User: Which surface of the target does this 63-residue minibinder cover? The target is a general stress protein FMN-binding split barrel domain-containing protein from Rhodobacterales, possibly just one domain.

Target sequence: MSGPCQEDIMKDHANSLNEIFWNRIDDARAVMLEVGGRSLPMAPYADKAEGVIWFITSEGTDAHEAATSAGRIRLIVGDSGAKLYGDVEGSLTVADNPDKLNELWSPMAAAWFEDGREDEDVRLLAFRPTSGEIWATDGAAGFLYEIAKANMTDETPDAGDHGRVSF

Starting binder: MTKEERPRNPERELLIIVYEQQLKDTITILAARDEVGATPEEVAQFEAKKASLQAKIAALRAQ

Modelled complex:
Amino acid sequence: MSGPCQEDIMKDHANSLNEIFWNRIDDARAVMLEVGGRSLPMAPYADKAEGVIWFITSEGTDAHEAATSAGRIRLIVGDSGAKLYGDVEGSLTVADNPDKLNELWSPMAAAWFEDGREDEDVRLLAFRPTSGEIWATDGAAGFLYEIAKANMTDETPDAGDHGRVSF
Amino acid sequence: MTKEERPRNPERELLIIVYEQQLKDTITILAARDEVGATPEEVAQFEAKKASLQAKIAALRAQ
């Protein structure tokens, strides 16, 4: 009794797409967080080891408010340069992690806020994905067309390496 | 960017990045319309999307 069954094949494919997601998401320049009928553009900072995507925001922004509600949200990535498209469910929370915030924020502070005056308003958010639909591709025009066509018709795209993953 | 144009709203800058990515992809599809087999109706929809994205980007940059 050897050889993969259908369930084993689907598990292997989902595991492969999970790895592809974590390997590529950090190359995306921006993602959209879907909260309460609003789409919030955010720059992702992937932390594969912790299973978290970090975001930096300011106190009082819509992203910060969404994270304080600790609700379930969707993360939408559509980045042909990162060769990744996804519609991912998860939780968004405000993280109490000063070391991580300092690690991620310091390069931006040196570039944007020399005196550090706005550091007090900075908040670290943690998005923890739970499941989602992932499309991986080489970015060819045919793939882009199928993604765009499906989005216009509100249908699931049938293109590239695609599957449902659990995180 | 000049100092007077330094971004004070990173959400706006990220939204421009998102729209520019979508615009680039739309232009790529339109350039390959025959290769990908886009119908005339789909081409019209992509042309409308291109124009809408161009307008959105211009509006954001004018702020």
């Amino acid at each position: 009794m050897s050889g993969p069954c259908q369930e084993d094949i689907m598990k292997d494919h989902a595991n492969s797409l999970n790895e592809i997601f974590w390997n590529r998401i950090d190359d995306a320049r921006a993602v959209m967080l879907e909260v309460g009928g609003r789409s919030l553009p955010m720059a992702p900072y992937a932390d594969k080891a912790e299973g978290v995507i970090w975001f930096i925001t300011s106190e009082g922004t819509d992203a910060h408010e969404a994270a304080t509600s600790a609700g379930r949200i969707r993360l939408i990535v559509g980045d042909s340069g990162a060769k990744l498209y996804g519609d991912v469910e998860g939780s968004l929370t405000v993280a109490d992690n000063p070391d991580k915030l300092n690690e991620l924020w310091s390069p931006m502070a040196a570039a944007w806020f020399e005196d550090g005056r706005e550091d007090e308003d900075v908040r670290l958010l943690a998005f923890r994905p739970t499941s989602g639909e992932i499309w991986a591709t080489d970015g060819a025009a045919g793939f882009l067309y199928e993604i765009a066509k499906a989005n216009m018709t509100d249908e699931t795209p049938d293109a590239g390496d695609h599957g449902r993953v659990s995180f | 960017m000049t100092k007077e144009e330094r971004p004070r709203n990173p959400e706006r800058e990220l939204l421009i990045i998102v729209y520019e990515q979508q615009l680039k992809d739309t232009i790529t599809i339109l350039a390959a319309r025959d290769e990908v087999g886009a119908t005339p109706e789909e081409v019209a929809q992509f042309e409308a999307k291109k124009a809408s994205l161009q307008a959105k980007i211009a509006a954001l940059r004018a702020q």

Model: The binder's first helix runs across target strand residues M32 and P41, past the loop at S80, to a helix bearing A141, L144 and Y145. Its second helix meets Y145, A148 and M152 on that same target helix. All structures and outcomes here are computed predictions, unchecked by experiment.

User: Binder D25 hydrogen-bonds to target S80 and Y85 and touches L144, while binder I29 rests against L144 and Y145. How does the D25T, I29V mutant stack up against the starting design?

Model: Behind it in predicted binding, so the start remains the current lead. Both smaller side chains keep their nonpolar contacts, but the hydrogen bonds vanish and the binder shifts. Losing those bonds may be the cost, though the edits can't be separated.

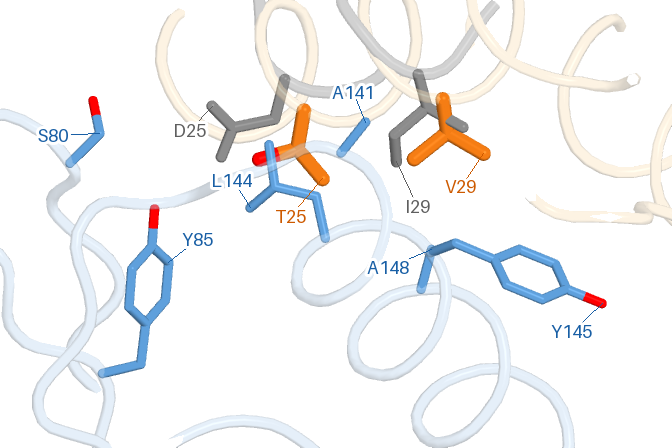
D25T and I29V near target S80, Y85, L144 and Y145, with old side chains gray, new ones orange and target residues blue. Only one of the repeated predictions is pictured each time, with dashes for its possible hydrogen bonds; the text follows the consensus of the predictions, so the two can differ.

User: Binder Q45 touches target M152, and F46 touches Y145, A148 and M152. Is Q45M with F46M beneficial, detrimental or neutral?

Model: Neutral, as predicted, and the pair isn't kept. Both methionines meet M152, and M46 retains Y145 but not A148. Flexible nonpolar chains seem adequate for this patch.

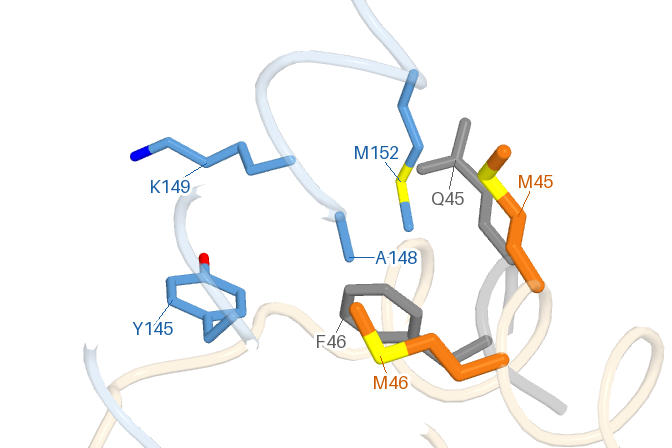
Q45M and F46M beside target Y145, A148 and M152.

User: Binder E11 lies against target P41. True or false: the E11L mutant binds less tightly than the current lead.

Model: True, it is predicted to bind far less tightly. No reliable placement emerges for this mutant. The modest P41 contact doesn't explain so large a loss.

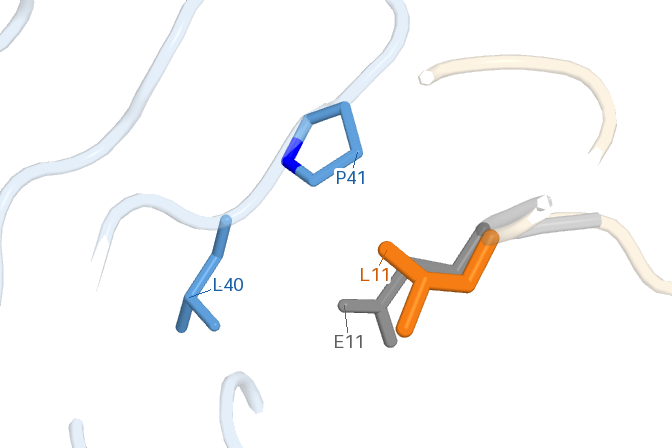
E11L laid onto the earlier design's pose, near target L40 and P41.

User: Binder P10, in the first helix, has no steady contact with the target. Should I worry that P10M might wreck binding?

Model: No, it is predicted to enhance binding, and this mutant becomes the current lead. M10 reaches target T57, S58 and W112. The binder shifts, bringing its M1 to W112 and its K3 into a salt bridge with target D121. Methionine's long, pliable chain probably fills space beside the tryptophan that proline leaves empty.

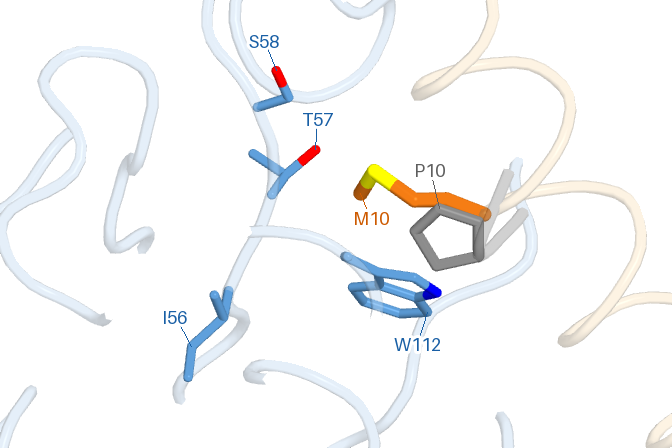
P10M beside target T57, S58 and W112.

User: In the new lead, binder D25 hydrogen-bonds to target S80 and touches L144. Does D25N undermine what the lead does well?

Model: Yes, predicted binding weakens. N25 keeps L144 but loses the bond to S80, as threonine does. Asparagine is nearly aspartate's size, so the charged carboxylate, a stronger hydrogen-bond acceptor, seems to matter.

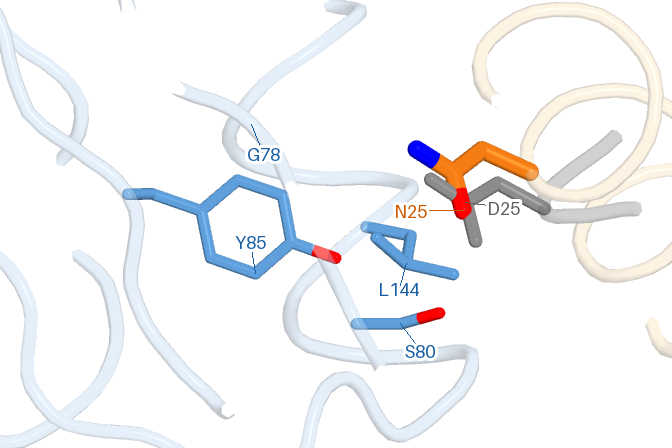
D25N near target S80, Y85 and L144.

User: Binder M10 contacts target T57, S58 and W112, and E11 contacts P41. Tell me what M10Y with E11M does to affinity.

Model: It lowers predicted affinity. M11 still touches P41, while Y10 keeps W112 but trades T57 and S58 for M108. Binder R6 also loses target W112 and F113. The rigid ring may fit less well than methionine, but removing E11 could contribute too.

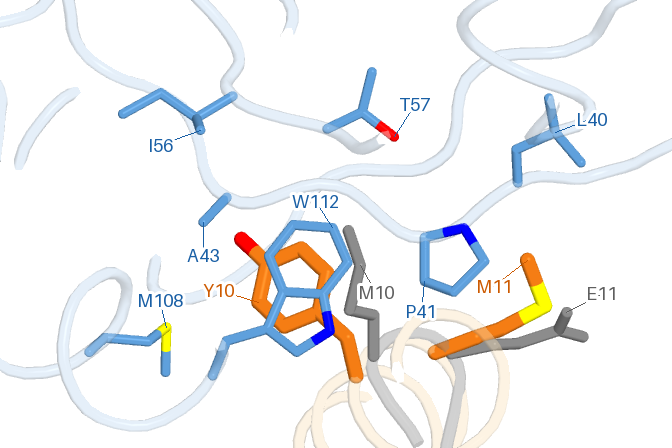
M10Y and E11M among target P41, T57, M108 and W112.

User: Binder I17 leans on target R29. How does I17F, combined with reverting M10 and its T57, S58 and W112 contacts through M10P, compare with the current lead?

Model: Far behind it in predicted binding. F17 still meets R29, but P10 holds nothing steadily, the binder moves, and its M1 and K3 let go of target W112 and D121. Undoing the methionine probably accounts for some of the loss, and phenylalanine's share is unknown.

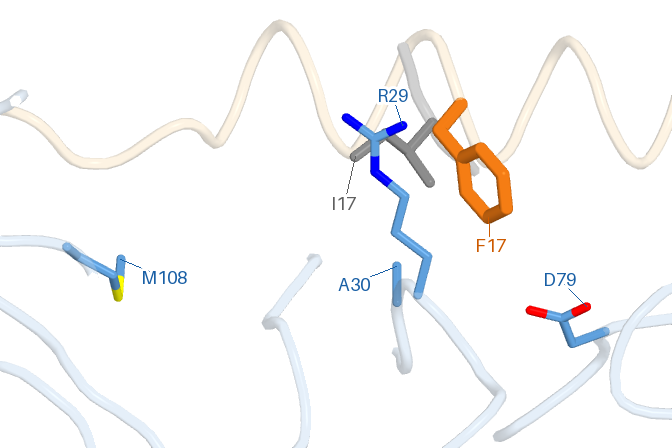
I17F near target R29, A30 and D79.

User: Back to binder D25, with its bond to target S80 and contact with L144. Choose one label for D25E: beneficial, detrimental or neutral.

Model: Neutral in the predictions, so aspartate stays. E25 hydrogen-bonds to the S80 backbone and to Y85, and still touches L144. Alongside the threonine and asparagine mutants, this suggests that the carboxylate matters more than its exact reach.

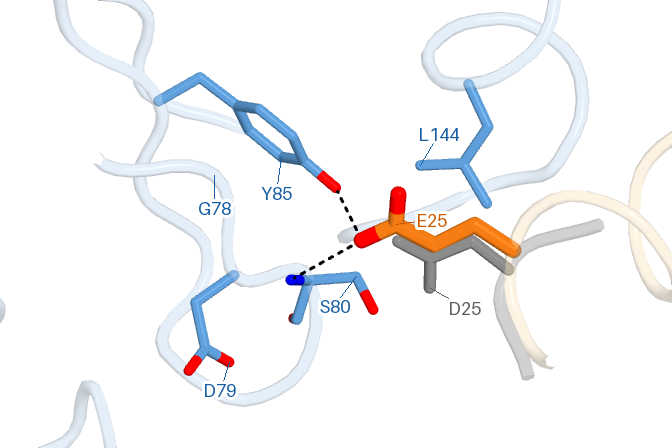
D25E beside target S80, Y85 and L144.

User: Binder L14 nestles among target P41, M42, A43 and W112. True or false: L14Y binds less tightly than the current lead.

Model: True, and the predicted drop is large. Y14 retains only A43, and binder M1 and K3 lose their target partners. Leucine seems to fit a snug nonpolar site that can't accommodate a longer, hydroxyl-tipped ring.

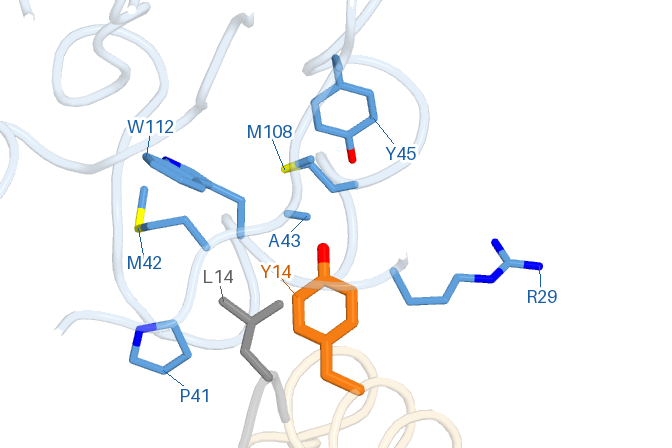
L14Y among target P41, M42, A43 and W112.

User: Binder I17 touches target R29, and I29 touches L144 and Y145. I'm worried that I17Y with I29L might wreck binding. Should I be?

Model: Yes, binding is predicted to worsen sharply. Y17 keeps R29, adds A30 and hydrogen-bonds to D79, but L29 loses L144, and binder M1, R6 and M10 each give up contact. Either edit could be unseating the helix, and the new hydrogen bond doesn't compensate.

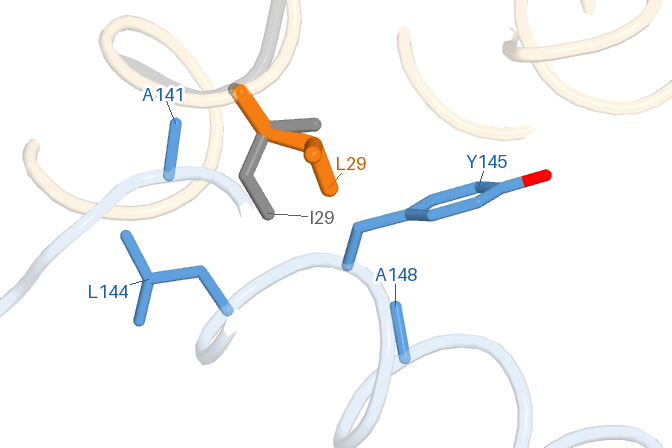
I29L beside target L144, Y145 and A148.

User: Take binder I29 alone, against target L144 and Y145. Does I29Y undermine the current lead?

Model: Yes, severely, according to the prediction. The mutant has no dependable bound arrangement, so its contacts can't be read. Tyrosine may be too bulky between the helices. With valine and leucine also appearing in weaker mutants, isoleucine's shape looks well suited here.

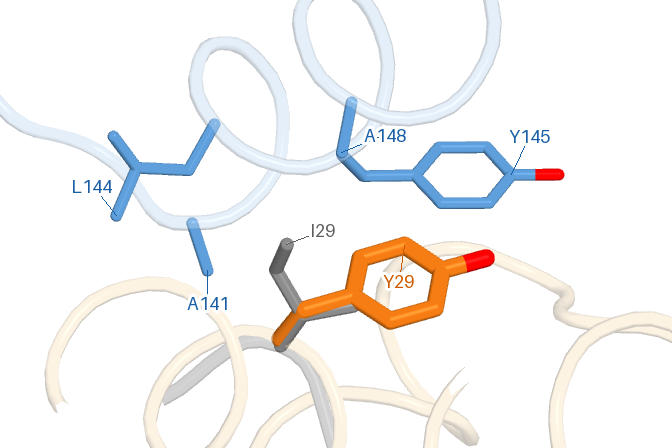
I29Y laid onto the earlier design's pose, near target L144 and Y145.

User: Binder V36 touches target A141 and Y145. What does V36Y do to affinity?

Model: It leaves predicted affinity about unchanged and isn't adopted. Y36 keeps both partners, though binder A38 loses Y145 and K3 loses some contact with D121. This spot near the helix's end apparently has room for a ring without rewarding it.

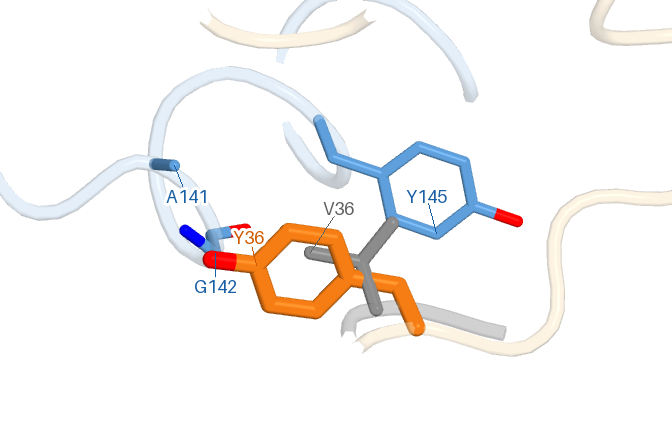
V36Y beside target A141, G142 and Y145.

User: Binder P7 touches target T61, and L15 touches P41. How does P7R with L15V stack up against the current lead?

Model: Behind it in predicted binding. R7 keeps T61 and adds G60, but V15 only grazes P41, and binder E11 loses P41 too. Thinner coverage of that nonpolar proline is a plausible cause, although the arginine can't be excluded.

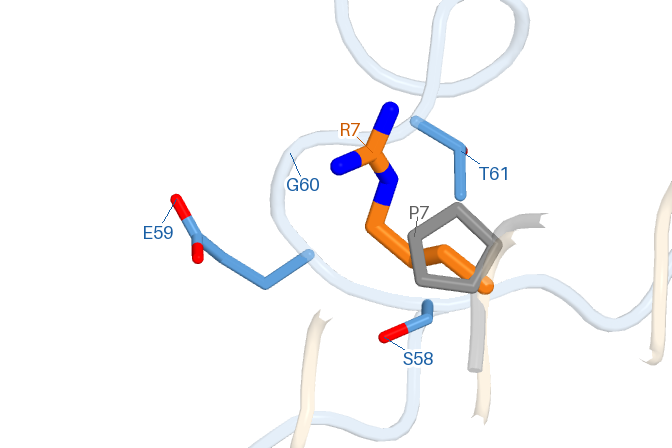
P7R near target S58, G60 and T61.

User: Binder K3 forms salt bridges with target E120 and D121, while E42 lies against Y145 and hydrogen-bonds to it. Is K3Y with E42M beneficial, detrimental or neutral?

Model: Predicted to be detrimental. Y3 finds no stable partner, M42 leaves Y145 for target K149, and the binder shifts, its R6 losing W112 and F113. Each edit removes a polar anchor, so either could be responsible.

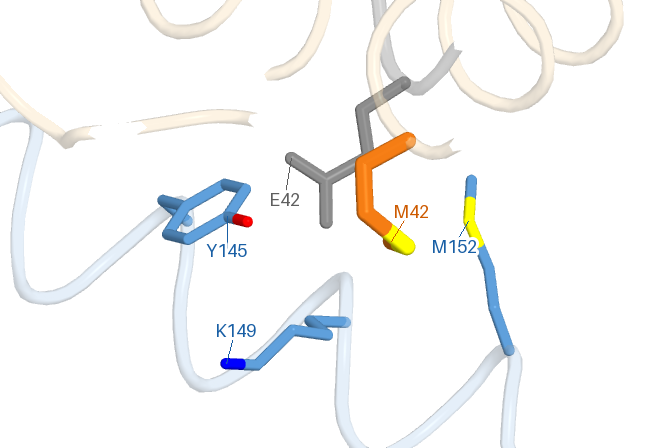
E42M near target Y145, K149 and M152.

User: Now only binder E42, the hydrogen-bond partner of target Y145. True or false: E42R binds less tightly than the current lead.

Model: True, far less tightly in the prediction, with no trustworthy docking position. Arginine, like methionine, can't replace glutamate as an acceptor for the tyrosine hydroxyl, and its positive charge may also repel nearby target K149.

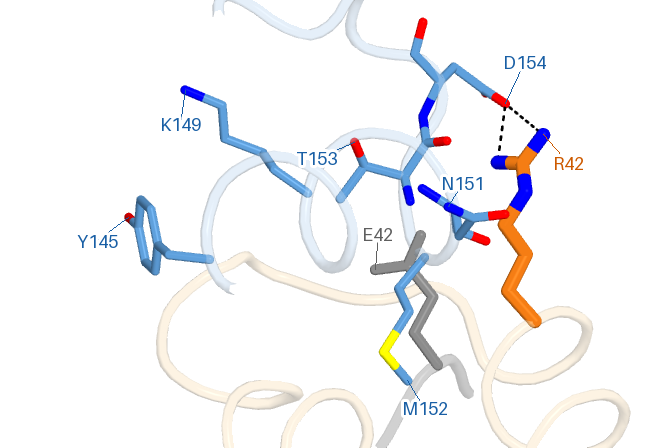
E42R near target Y145, K149 and M152.

User: Binder M1 touches target W112, and F46 touches Y145, A148 and M152. Should I worry about M1F with F46W?

Model: Yes, binding is expected to be much worse. W46 keeps the same partners, but F1 moves to target W105 and D119. Binder K3 loses D121, and R6 loses its bond to the W112 backbone. That hints at trouble around the binder's N-terminus, though neither edit is tested alone.

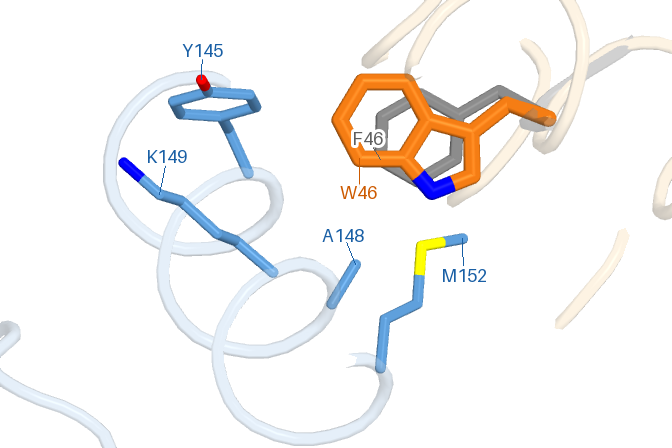
F46W beside target Y145, A148 and M152.

User: Binder P7 rests against target T61, and L15 against P41. Does P7D with L15W undermine what the current lead does well?

Model: No, it builds on it. Predicted binding improves, and this mutant takes over as the current lead. W15 spans target M32, S39 and P41, while D7 keeps T61 and hydrogen-bonds to S58. Binder K3 gives up its D121 salt bridge and bonds to S58 and the E59 backbone, and M1 leaves W112. The broad ring plausibly covers more strand surface while aspartate adds a polar anchor, but neither earns the credit alone.

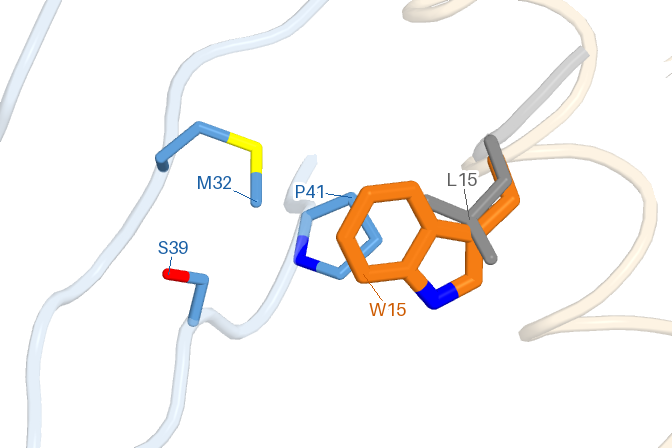
L15W against target M32, S39 and P41.

User: Binder A32 just brushes target A141. Tell me what A32V does to affinity.

Model: Predicted affinity stays about level, so alanine remains. V32 also only skims A141, while binder T28 and V36 lose contact with it. The added bulk seems to gain no useful surface.

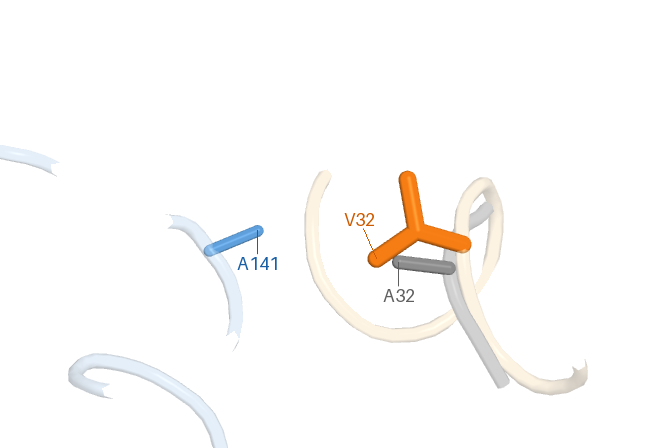
A32V beside target A141.

User: Which design is best overall?

Model: The one carrying P10M, P7D and L15W, which has a confidently modelled interface and is predicted to bind far better than the start.

Final binder: MTKEERDRNMERELWIIVYEQQLKDTITILAARDEVGATPEEVAQFEAKKASLQAKIAALRAQ

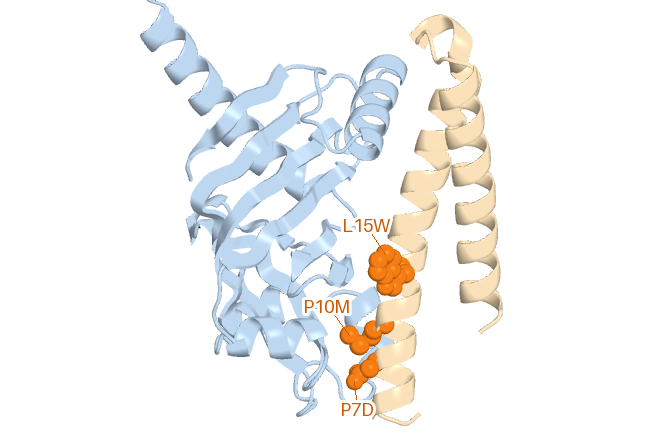
The whole final complex, with the target pale blue, the binder pale orange and side chains that differ from the start as orange spheres.

User: What does this target want from a binder?

Model: The predictions favor a nonpolar center with polar anchors on either side. On the binder, that means flexible methionine at 10 beside target T57, S58, W112 and F113, leucine at 14 among P41, M42, A43 and W112, and isoleucine at 29 against L144 and Y145. Tryptophan at 15, over target M32, S39 and P41, is favored together with aspartate at 7, which bonds to S58.

They also favor a carboxylate at binder position 25 for target S80, and glutamate at 42 for Y145. In the best design, binder K3 and R6 supply positive charge to target E59, D119 and D121. Binder E11 is worth keeping, although its contacts don't show why.

Binder positions 32, 36, 45 and 46 tolerate some substitutions without predicted gain. The changes to avoid are tyrosine at 14 or 29, leucine at 11, loss of the charge at 25 and arginine at 42. Aromatic residues at 1, 3, 10 and 17, and tryptophan at 46, also call for caution, though they appear only in paired edits.